Designing a minibinder against an archaeal arginase family protein

A leucine lies among lysines and arginines on the surface of our target, an arginase family protein from Candidatus Pacearchaeota. A 65-residue minibinder is placed against this patch and its acidic neighbours. Every structure and every effect on binding here is computed, not measured.

Target: MSIIFQQEGNFVVKELEKVRDLSSVSLRSDLEKEYLGDEKVFFIGDNDTDFLELYKKKFDKSFVIVFDSGALSVKRFVKAGYSRDSILAFGLRNLTLDDRQFLDSNKIKYHEIKNVEDIEFACDGLMEFINKQGSSAIISFNLSVVDPSFAPSLIESVPGGLSSRELIYFSKRLSLLKNVKAVILKGIDYEHDKTNKLITSKLGAMVIWEFLR

Starting binder: MDEEKWDDLMNFFYRRARREHGKRYPGRKLSDEEYEEEVKELIRENRHVFKNYGFSDEDVEEVLR

Predicted complex (target, then binder):
Amino acid sequence: MSIIFQQEGNFVVKELEKVRDLSSVSLRSDLEKEYLGDEKVFFIGDNDTDFLELYKKKFDKSFVIVFDSGALSVKRFVKAGYSRDSILAFGLRNLTLDDRQFLDSNKIKYHEIKNVEDIEFACDGLMEFINKQGSSAIISFNLSVVDPSFAPSLIESVPGGLSSRELIYFSKRLSLLKNVKAVILKGIDYEHDKTNKLITSKLGAMVIWEFLR
Amino acid sequence: MDEEKWDDLMNFFYRRARREHGKRYPGRKLSDEEYEEEVKELIRENRHVFKNYGFSDEDVEEVLR
């Protein structure tokens, strides 16, 4: 059984329902209750502070993969108290000097997209990072990691991102690991997406679908 | 047997063996027999990876046989 926490105004769950029966999935908008089970959990929204704190209480050892264009998601995990050496950021590009200084001074492992030549090899590296004995993994997808030509309705649009197929490849492979206990999806501009055939929300739904299989 | 998971897991170990060998001995090509032994050694060192994919200790022993 899986639990989806969703913030208001998103279209991802509605798009997911068109291609997946969600009758066995608990859809929630409220984090006031603690979960003691071993359910895979999803958080769809940009305001994830309380979710990160709840998840951290539940799992002693957590490794984190962050898909993002900049340092924002990493900063949220660091502020929530996740160990800096347990965070790996992927897909970063056009980093400001301040963002680079933050990442370097906190000794955060990160891969800028310009240094990625082979997506399969890059995915192997992400899987090795979280493939640890006795640990859980949480994967945060800020869709700004995807190029705006493939994901046009982003809060932050940065040229030179992943294709949608590349993101789905990462999602498909990472979903094979049982220690992935949480997935976060953020970065969608839902107001713009309404006027753009919900193509960005559909991509988000495809990412979530891989982890629900 | 989940064939998608099994194929991903085995290909992951084969790719990792090739990469680790390339770091250790740049430019040297592995024979098929050397490659198989590199893979088995990586599996012995990383048995927990099978568990993370949902496979058993018996599945590990079958590969190492």
């Amino acid at each position: 059984m899986s639990i989806i926490f969703q913030q208001e105004g998103n279209f991802v769950v509605k798009e997911l329902e068109k291609v997946r029966d969600l009758s066995s999935v608990s859809l929630r908008s409220d984090l006031e209750k603690e979960y003691l089970g071993d359910e895979k959990v999803f958080f769809i929204g940009d305001n994830d502070t309380d979710f990160l704190e709840l998840y951290k209480k539940k799992f002693d050892k957590s490794f984190v993969i962050v898909f993002d264009s900049g340092a924002l998601s990493v900063k949220r995990f660091v502020k929530a108290g996740y160990s800096r050496d347990s965070i790996l950021a992927f897909g970063l590009r056009n980093l400001t000097l301040d963002d680079r200084q933050f990442l370097d001074s906190n000794k955060i492992k990160y891969h800028e997209i310009k240094n990625v030549e082979d997506i399969e090899f890059a995915c192997d590296g992400l899987m090795e990072f979280i493939n640890k004995q006795g640990s859980s993994a949480i994967i945060s997808f800020n869709l700004s990691v995807v190029d705006p030509s493939f994901a046009p309705s982003l809060i932050e649009s940065v040229p030179g991102g992943l294709s949608s197929r590349e993101l789905i490849y990462f999602s498909k492979r990472l979903s094979l690991l049982k220690n992935v206990k949480a997935v976060i999806l953020k970065g969608i501009d839902y107001e713009h997406d309404k006027t753009n055939k919900l193509i960005t929300s559909k991509l988000g739904a495809m990412v979530i679908w891989e982890f629900l299989r | 047997m989940d064939e998608e998971k099994w194929d991903d897991l085995m290909n992951f170990f084969y790719r990792r063996a090739r990469r680790e060998h390339g770091k250790r001995y740049p430019g040297r090509k592995l024979s098929d027999e050397e490659y198989e032994e590199e893979v088995k050694e990586l599996i012995r060192e990383n048995r927990h990876v099978f568990k993370n994919y949902g496979f058993s200790d018996e599945d590990v022993e079958e590969v190492l046989r």

That leucine is the target's L176. The binder approaches with helix 1, which runs past L176, R173, D124 and E120, and helix 3, which reaches the loops around N131 and K178. Each variant makes one or more swaps in the current lead, the best binder so far, and is compared with it.

How would K23E, in helix 1, change the interaction with the target? Prediction: it likely wouldn't. Neither lysine nor glutamate holds a target contact here, so the reversed charge has no partner to affect. The starting binder remains the lead.

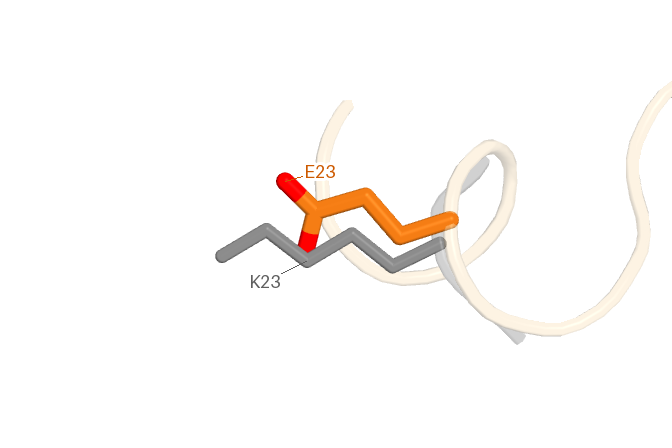
K23E, with no target residue near enough to draw; close-ups show old side chains gray, new ones orange and target residues blue. In every panel, a dashed line is a polar contact in that particular model; the description keeps to bonds found in a majority of the models.

What is the call on R15K, in helix 1: keep, cut or indifferent? Prediction: cut; binding worsens. The binder's R15 forms salt bridges with the target's E120 and D124 and packs against E120, despite the like charge of R173 nearby. Lysine keeps both bridges but loses the packing, and the binder's F12 comes off D124. Arginine's broad, flat tip seems to offer more than charge.

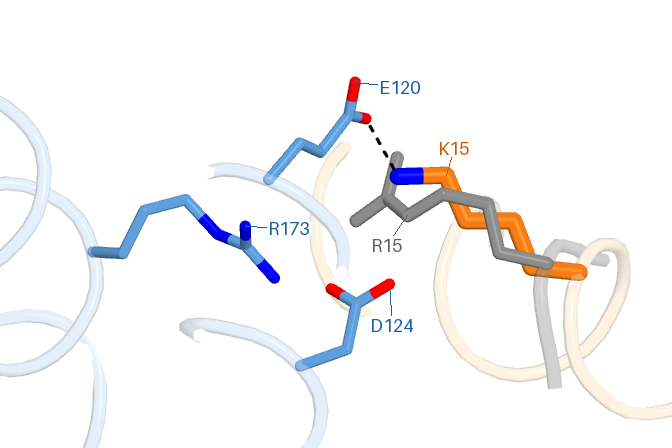
R15K beside the target's E120, D124 and R173.

Would R15Y, with V49L and Y53K in helix 3, be worth adopting? Prediction: no, binding declines steeply. The variant has no reliable docked arrangement. It gives up R15's salt bridges and alters V49, which rests on the target's N131, and Y53, which rests on L176 and L177. The blame cannot be divided.

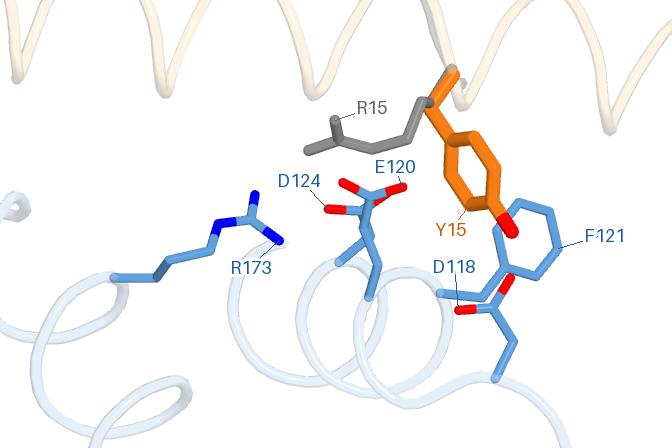
R15Y overlaid on the lead's pose, near the target's E120, F121, D124 and R173.

Does H48Y, in helix 3, weaken binding? Prediction: yes, it does. Both rings lie against the target's K132 and Q133, but only histidine hydrogen-bonds to the backbone of N131. Losing that bond may be the cost, and the binder's N52 gaining some packing on N131 does not make up for it.

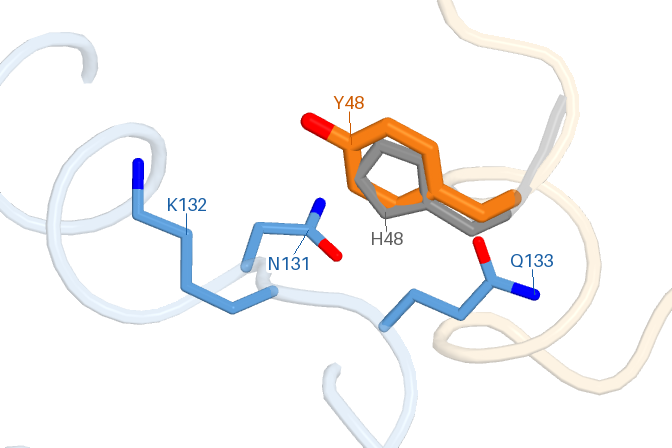
H48Y with the target's N131, K132 and Q133.

Are D7N, N11G and F12Y, together in helix 1, a gain or a loss? Prediction: seemingly a gain. Positions 7 and 11 have no steady target contact before or after. Y12 keeps phenylalanine's packing on the target's D124 and E128, and its hydroxyl adds a hydrogen bond to E128, while the binder's N52 settles against N131. The new bond is a plausible cause, though no variant isolates it. All three swaps enter the lead.

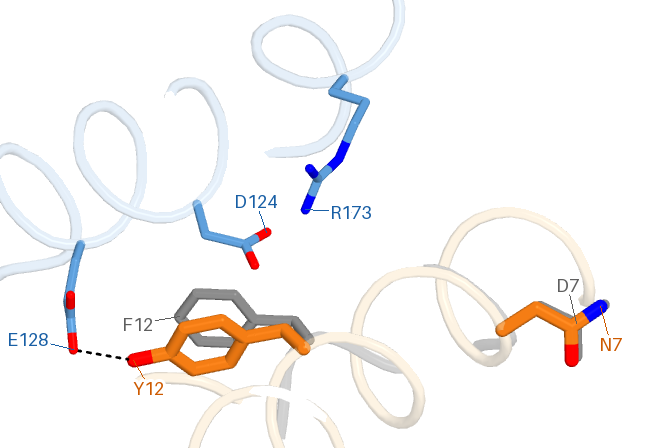
F12Y and D7N near the target's D124, E128 and R173.

Does S56T, in the loop after helix 3, strengthen or weaken the complex? Prediction: it does neither. Threonine adds a methyl group at a position where neither residue engages the target. The lead stays as it is.

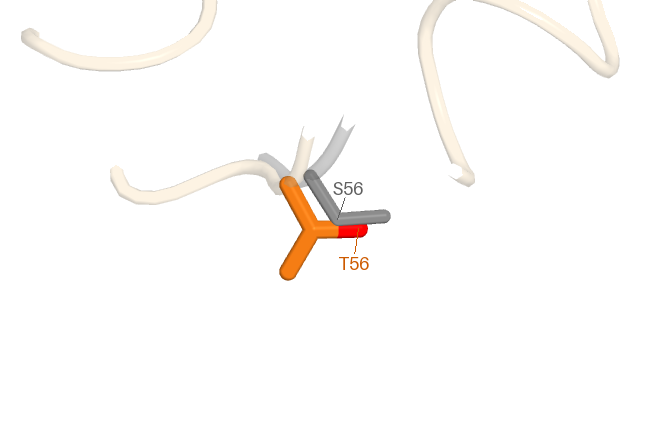
S56T, with no target residue close enough to show.

What would G22E in helix 1, Y35L in helix 2 and S56T do to the interaction? Prediction: they would strengthen it. The contacts don't explain this: none of the three has a steady target partner, and the binder's H48 even loses its bond to N131 and its packing on K132. Replacing glycine might steady the helix, but that is conjecture. All three are carried forward.

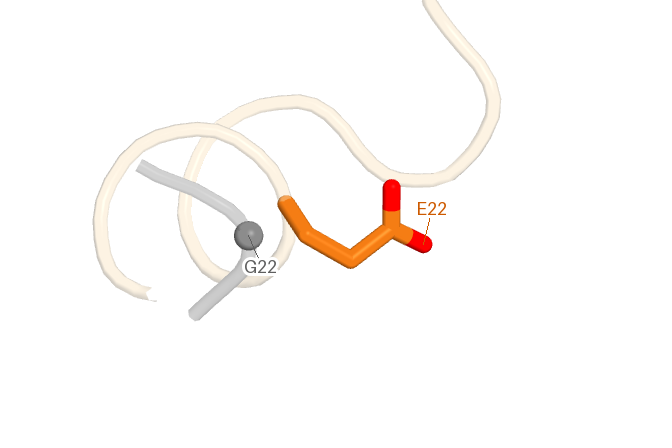
G22E, with no target residue within drawing range.

Keep, cut or indifferent on K5R in helix 1, combined with V49A and Y53D? Prediction: cut; binding worsens greatly. R5 lies on the target's L176 as lysine did. A49 only grazes N131, where valine made a backbone hydrogen bond. D53 bonds to the backbone of K178 but abandons L176 and L177, and the binder's Y12 and N52 shed contacts too. Uncovering the leucines looks costly, although the swaps act together.

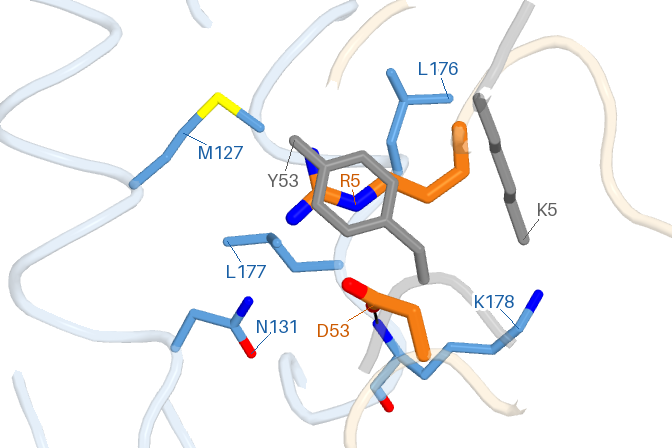
Y53D and K5R with the target's M127, N131, L176, L177 and K178.

If V63A were adopted in helix 4, would it help binding? Prediction: not especially; binding barely changes. Valine has no lasting contact with the target, nor does the smaller alanine. The lead keeps V63.

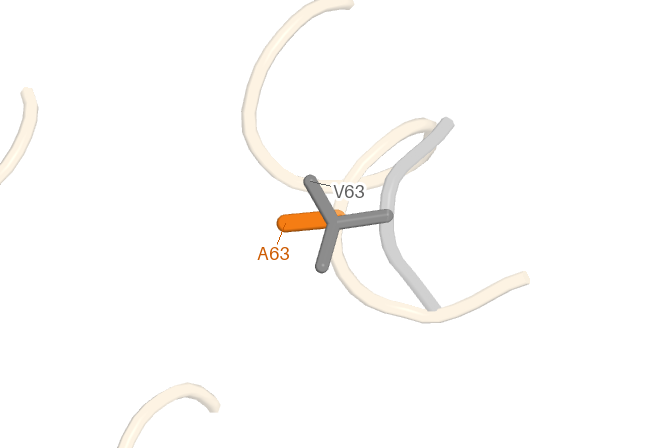
V63A, with no target residue nearby to draw.

Does R15E weaken binding? Prediction: yes, severely. No dependable pose emerges. The swap removes arginine's salt bridges and would put a negative charge beside the target's E120 and D124. That repulsion presumably outweighs any attraction to R173.

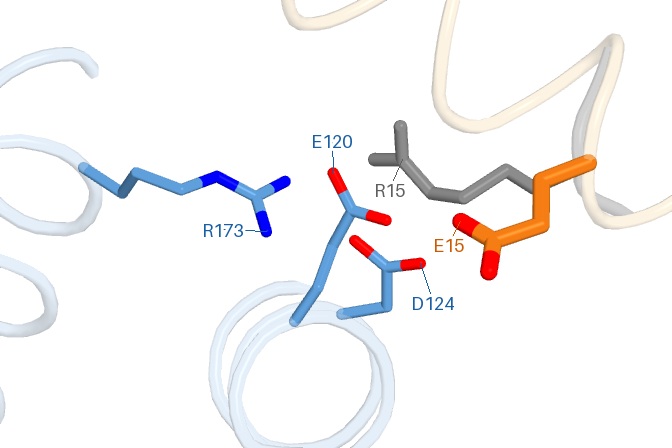
R15E superimposed on the lead's pose, beside the target's E120, D124 and R173.

In your view, is the variant with R15N, R19V and N52Y a gain or a loss? Prediction: seemingly a heavy loss. Its placement on the target is uncertain. Besides R15's bridges, it puts at risk R19's packing on the target's F121, from helix 1, and N52's hydrogen bonds to N131, K132 and K178, from helix 3. Any of these could contribute.

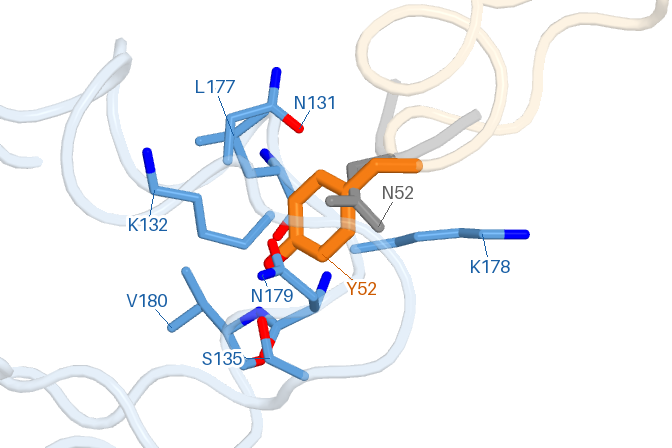
N52Y laid onto the lead's pose, among target residues including N131, K132, K178 and N179.

Does K29E, in the loop after helix 1, strengthen or weaken the complex? Prediction: neither. As at position 23, the charge flips on a binder residue with no regular target partner. The swap is left behind.

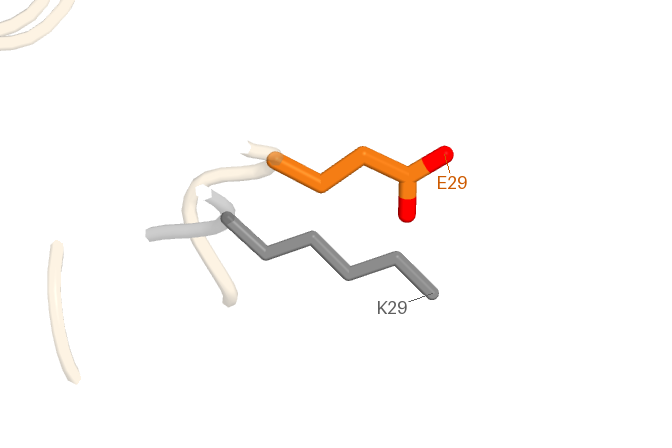
K29E, with no target residue close enough to appear.

How would D8Y, in helix 1, change the interaction? Prediction: it would weaken it. The binder's D8 pairs with the target's R173 and packs on L176. Tyrosine spreads over K172, R173 and L176 but cannot form the salt bridge, and the binder's E4 slips off L176. Complementary charge appears to matter more here than a larger surface.

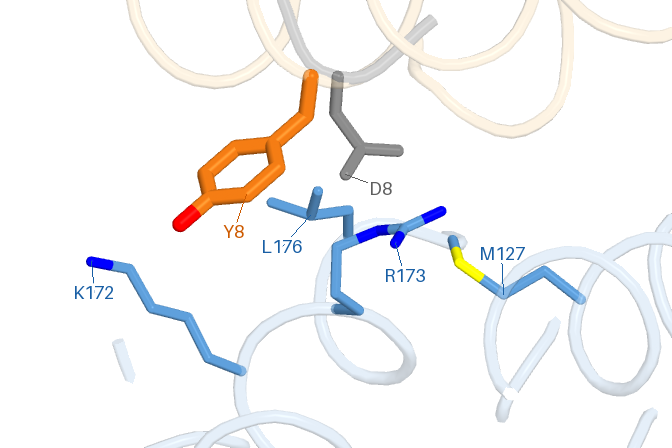
D8Y with the target's M127, K172, R173 and L176.

And K51E, in helix 3: keep, cut or indifferent? Prediction: keep; binding improves. The lysine only brushes the target's K178, whereas glutamate accepts a hydrogen bond from Q133. Removing a positive charge near a target lysine may also help. This variant becomes the current lead.

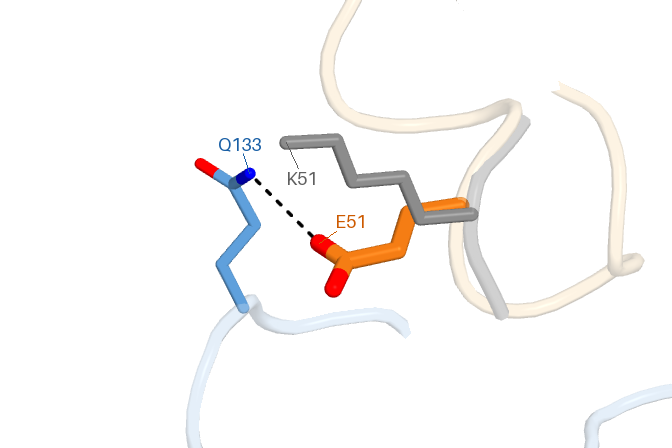
K51E next to the target's Q133.

Would R15F be worth keeping? Prediction: no, binding falls sharply. The binder no longer finds a convincing position. Phenylalanine is flat, like arginine's tip, but has no charge or hydrogen-bond donor for the target's E120 and D124. Together with lysine's milder penalty, this suggests that charge comes first and shape second.

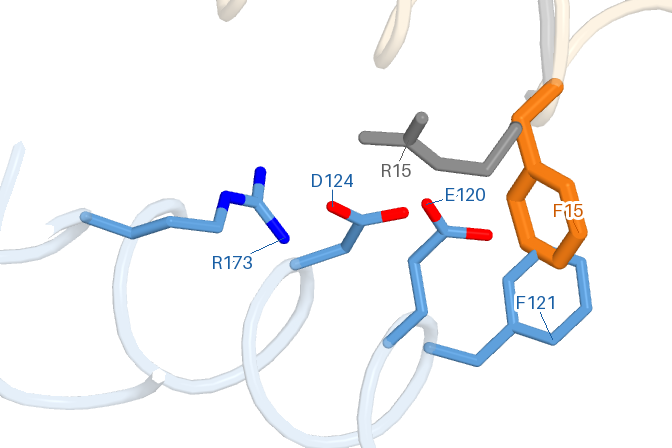
R15F overlaid on the lead's pose, with the target's E120, F121, D124 and R173.

Does Y53W weaken binding? Prediction: yes, by a wide margin. Tyrosine covers the target's L176 and L177; tryptophan keeps L177 but trades L176 for M127. The binder's V49 also loses its backbone hydrogen bond to N131. The larger ring probably fits poorly and nudges helix 3, so being aromatic seems insufficient.

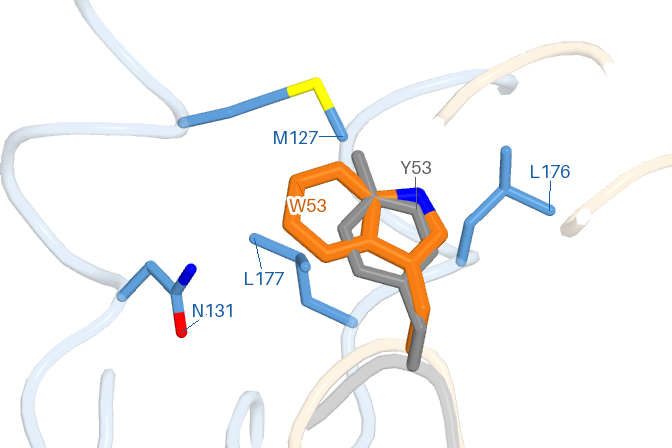
Y53W among the target's M127, N131, L176 and L177.

Is N52D a gain or a loss? Prediction: seemingly a large loss. The binder's N52 hydrogen-bonds to the target's N131 and the backbone of K132, and packs on N179. Aspartate loses these, keeping the backbone-to-backbone bond with K178 and merely resting on N131. V49's bond to N131 goes too, though H48 gains one. Asparagine's amide can donate hydrogen bonds and a carboxylate cannot, which likely explains why so similar a shape fares so differently.

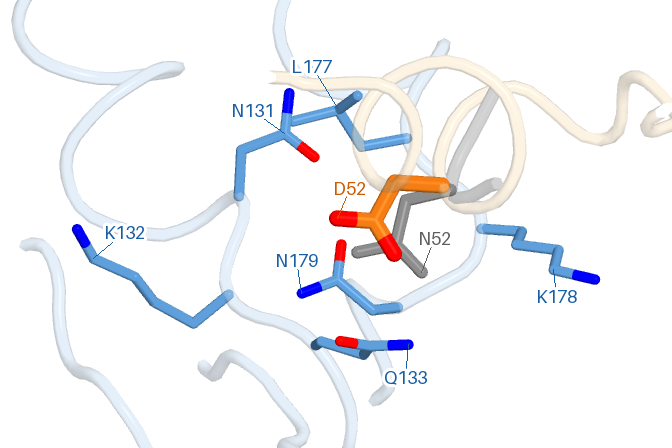
N52D with the target's N131, K132, Q133, L177, K178 and N179.

Do R15Q, N52H and Y53R together strengthen or weaken the complex? Prediction: they weaken it drastically. No trustworthy pose is left to inspect. The swaps remove the charge facing the target's acids, the amide facing N131 and the ring covering the leucines. Each position has proved sensitive alone, but their shares here are unknown.

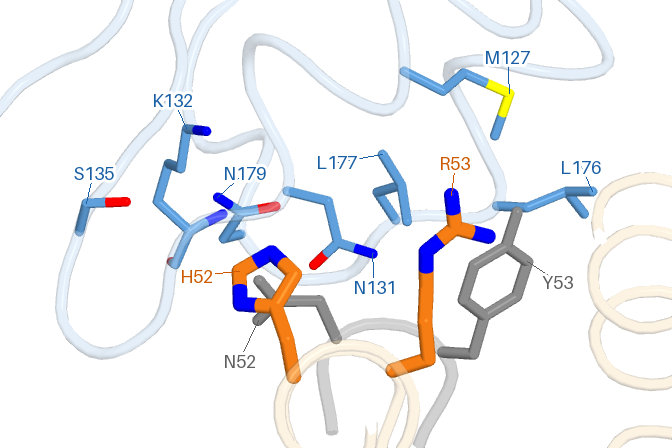
N52H and Y53R superimposed on the lead's pose, near target residues including N131, K132, L176 and L177.

The best design overall is the lead formed by K51E, which also carries D7N, N11G, F12Y, G22E, Y35L and S56T. It is predicted to bind far better than the starting binder, with a confidently modelled interface.

Final binder: MDEEKWNDLMGYFYRRARREHEKRYPGRKLSDEELEEEVKELIRENRHVFENYGFTDEDVEEVLR

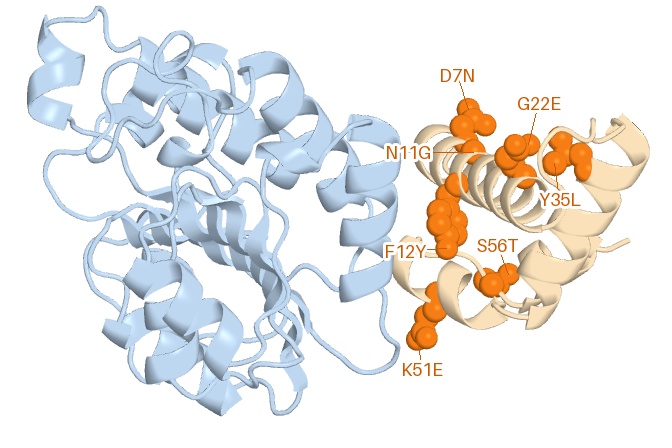
The final complex, with the target pale blue, the binder pale orange and side chains that differ from the start as orange spheres.

So what does this target want? On helix 1, the predictions favor arginine at binder position 15 for the target's E120 and D124, and an acid at 8 for R173. Tyrosine at 12 suits E128, though it arrived with other swaps. The binder's E4 and K5 lie against L176, E4 also pairs with R213, and R19 rests on F121, but none is tested alone.

On helix 3, the predictions favor asparagine at 52 to bond with the target's loops, tyrosine at 53 over L176 and L177, glutamate at 51 for Q133, and histidine over tyrosine at 48. V49 contributes through its backbone.

They argue against replacing R15, even with lysine, against trading D8's charge for bulk, against an acid at 52 and against a larger ring at 53. Single swaps away from the interface leave predicted binding about the same, though one combination there helps for reasons the contacts do not reveal.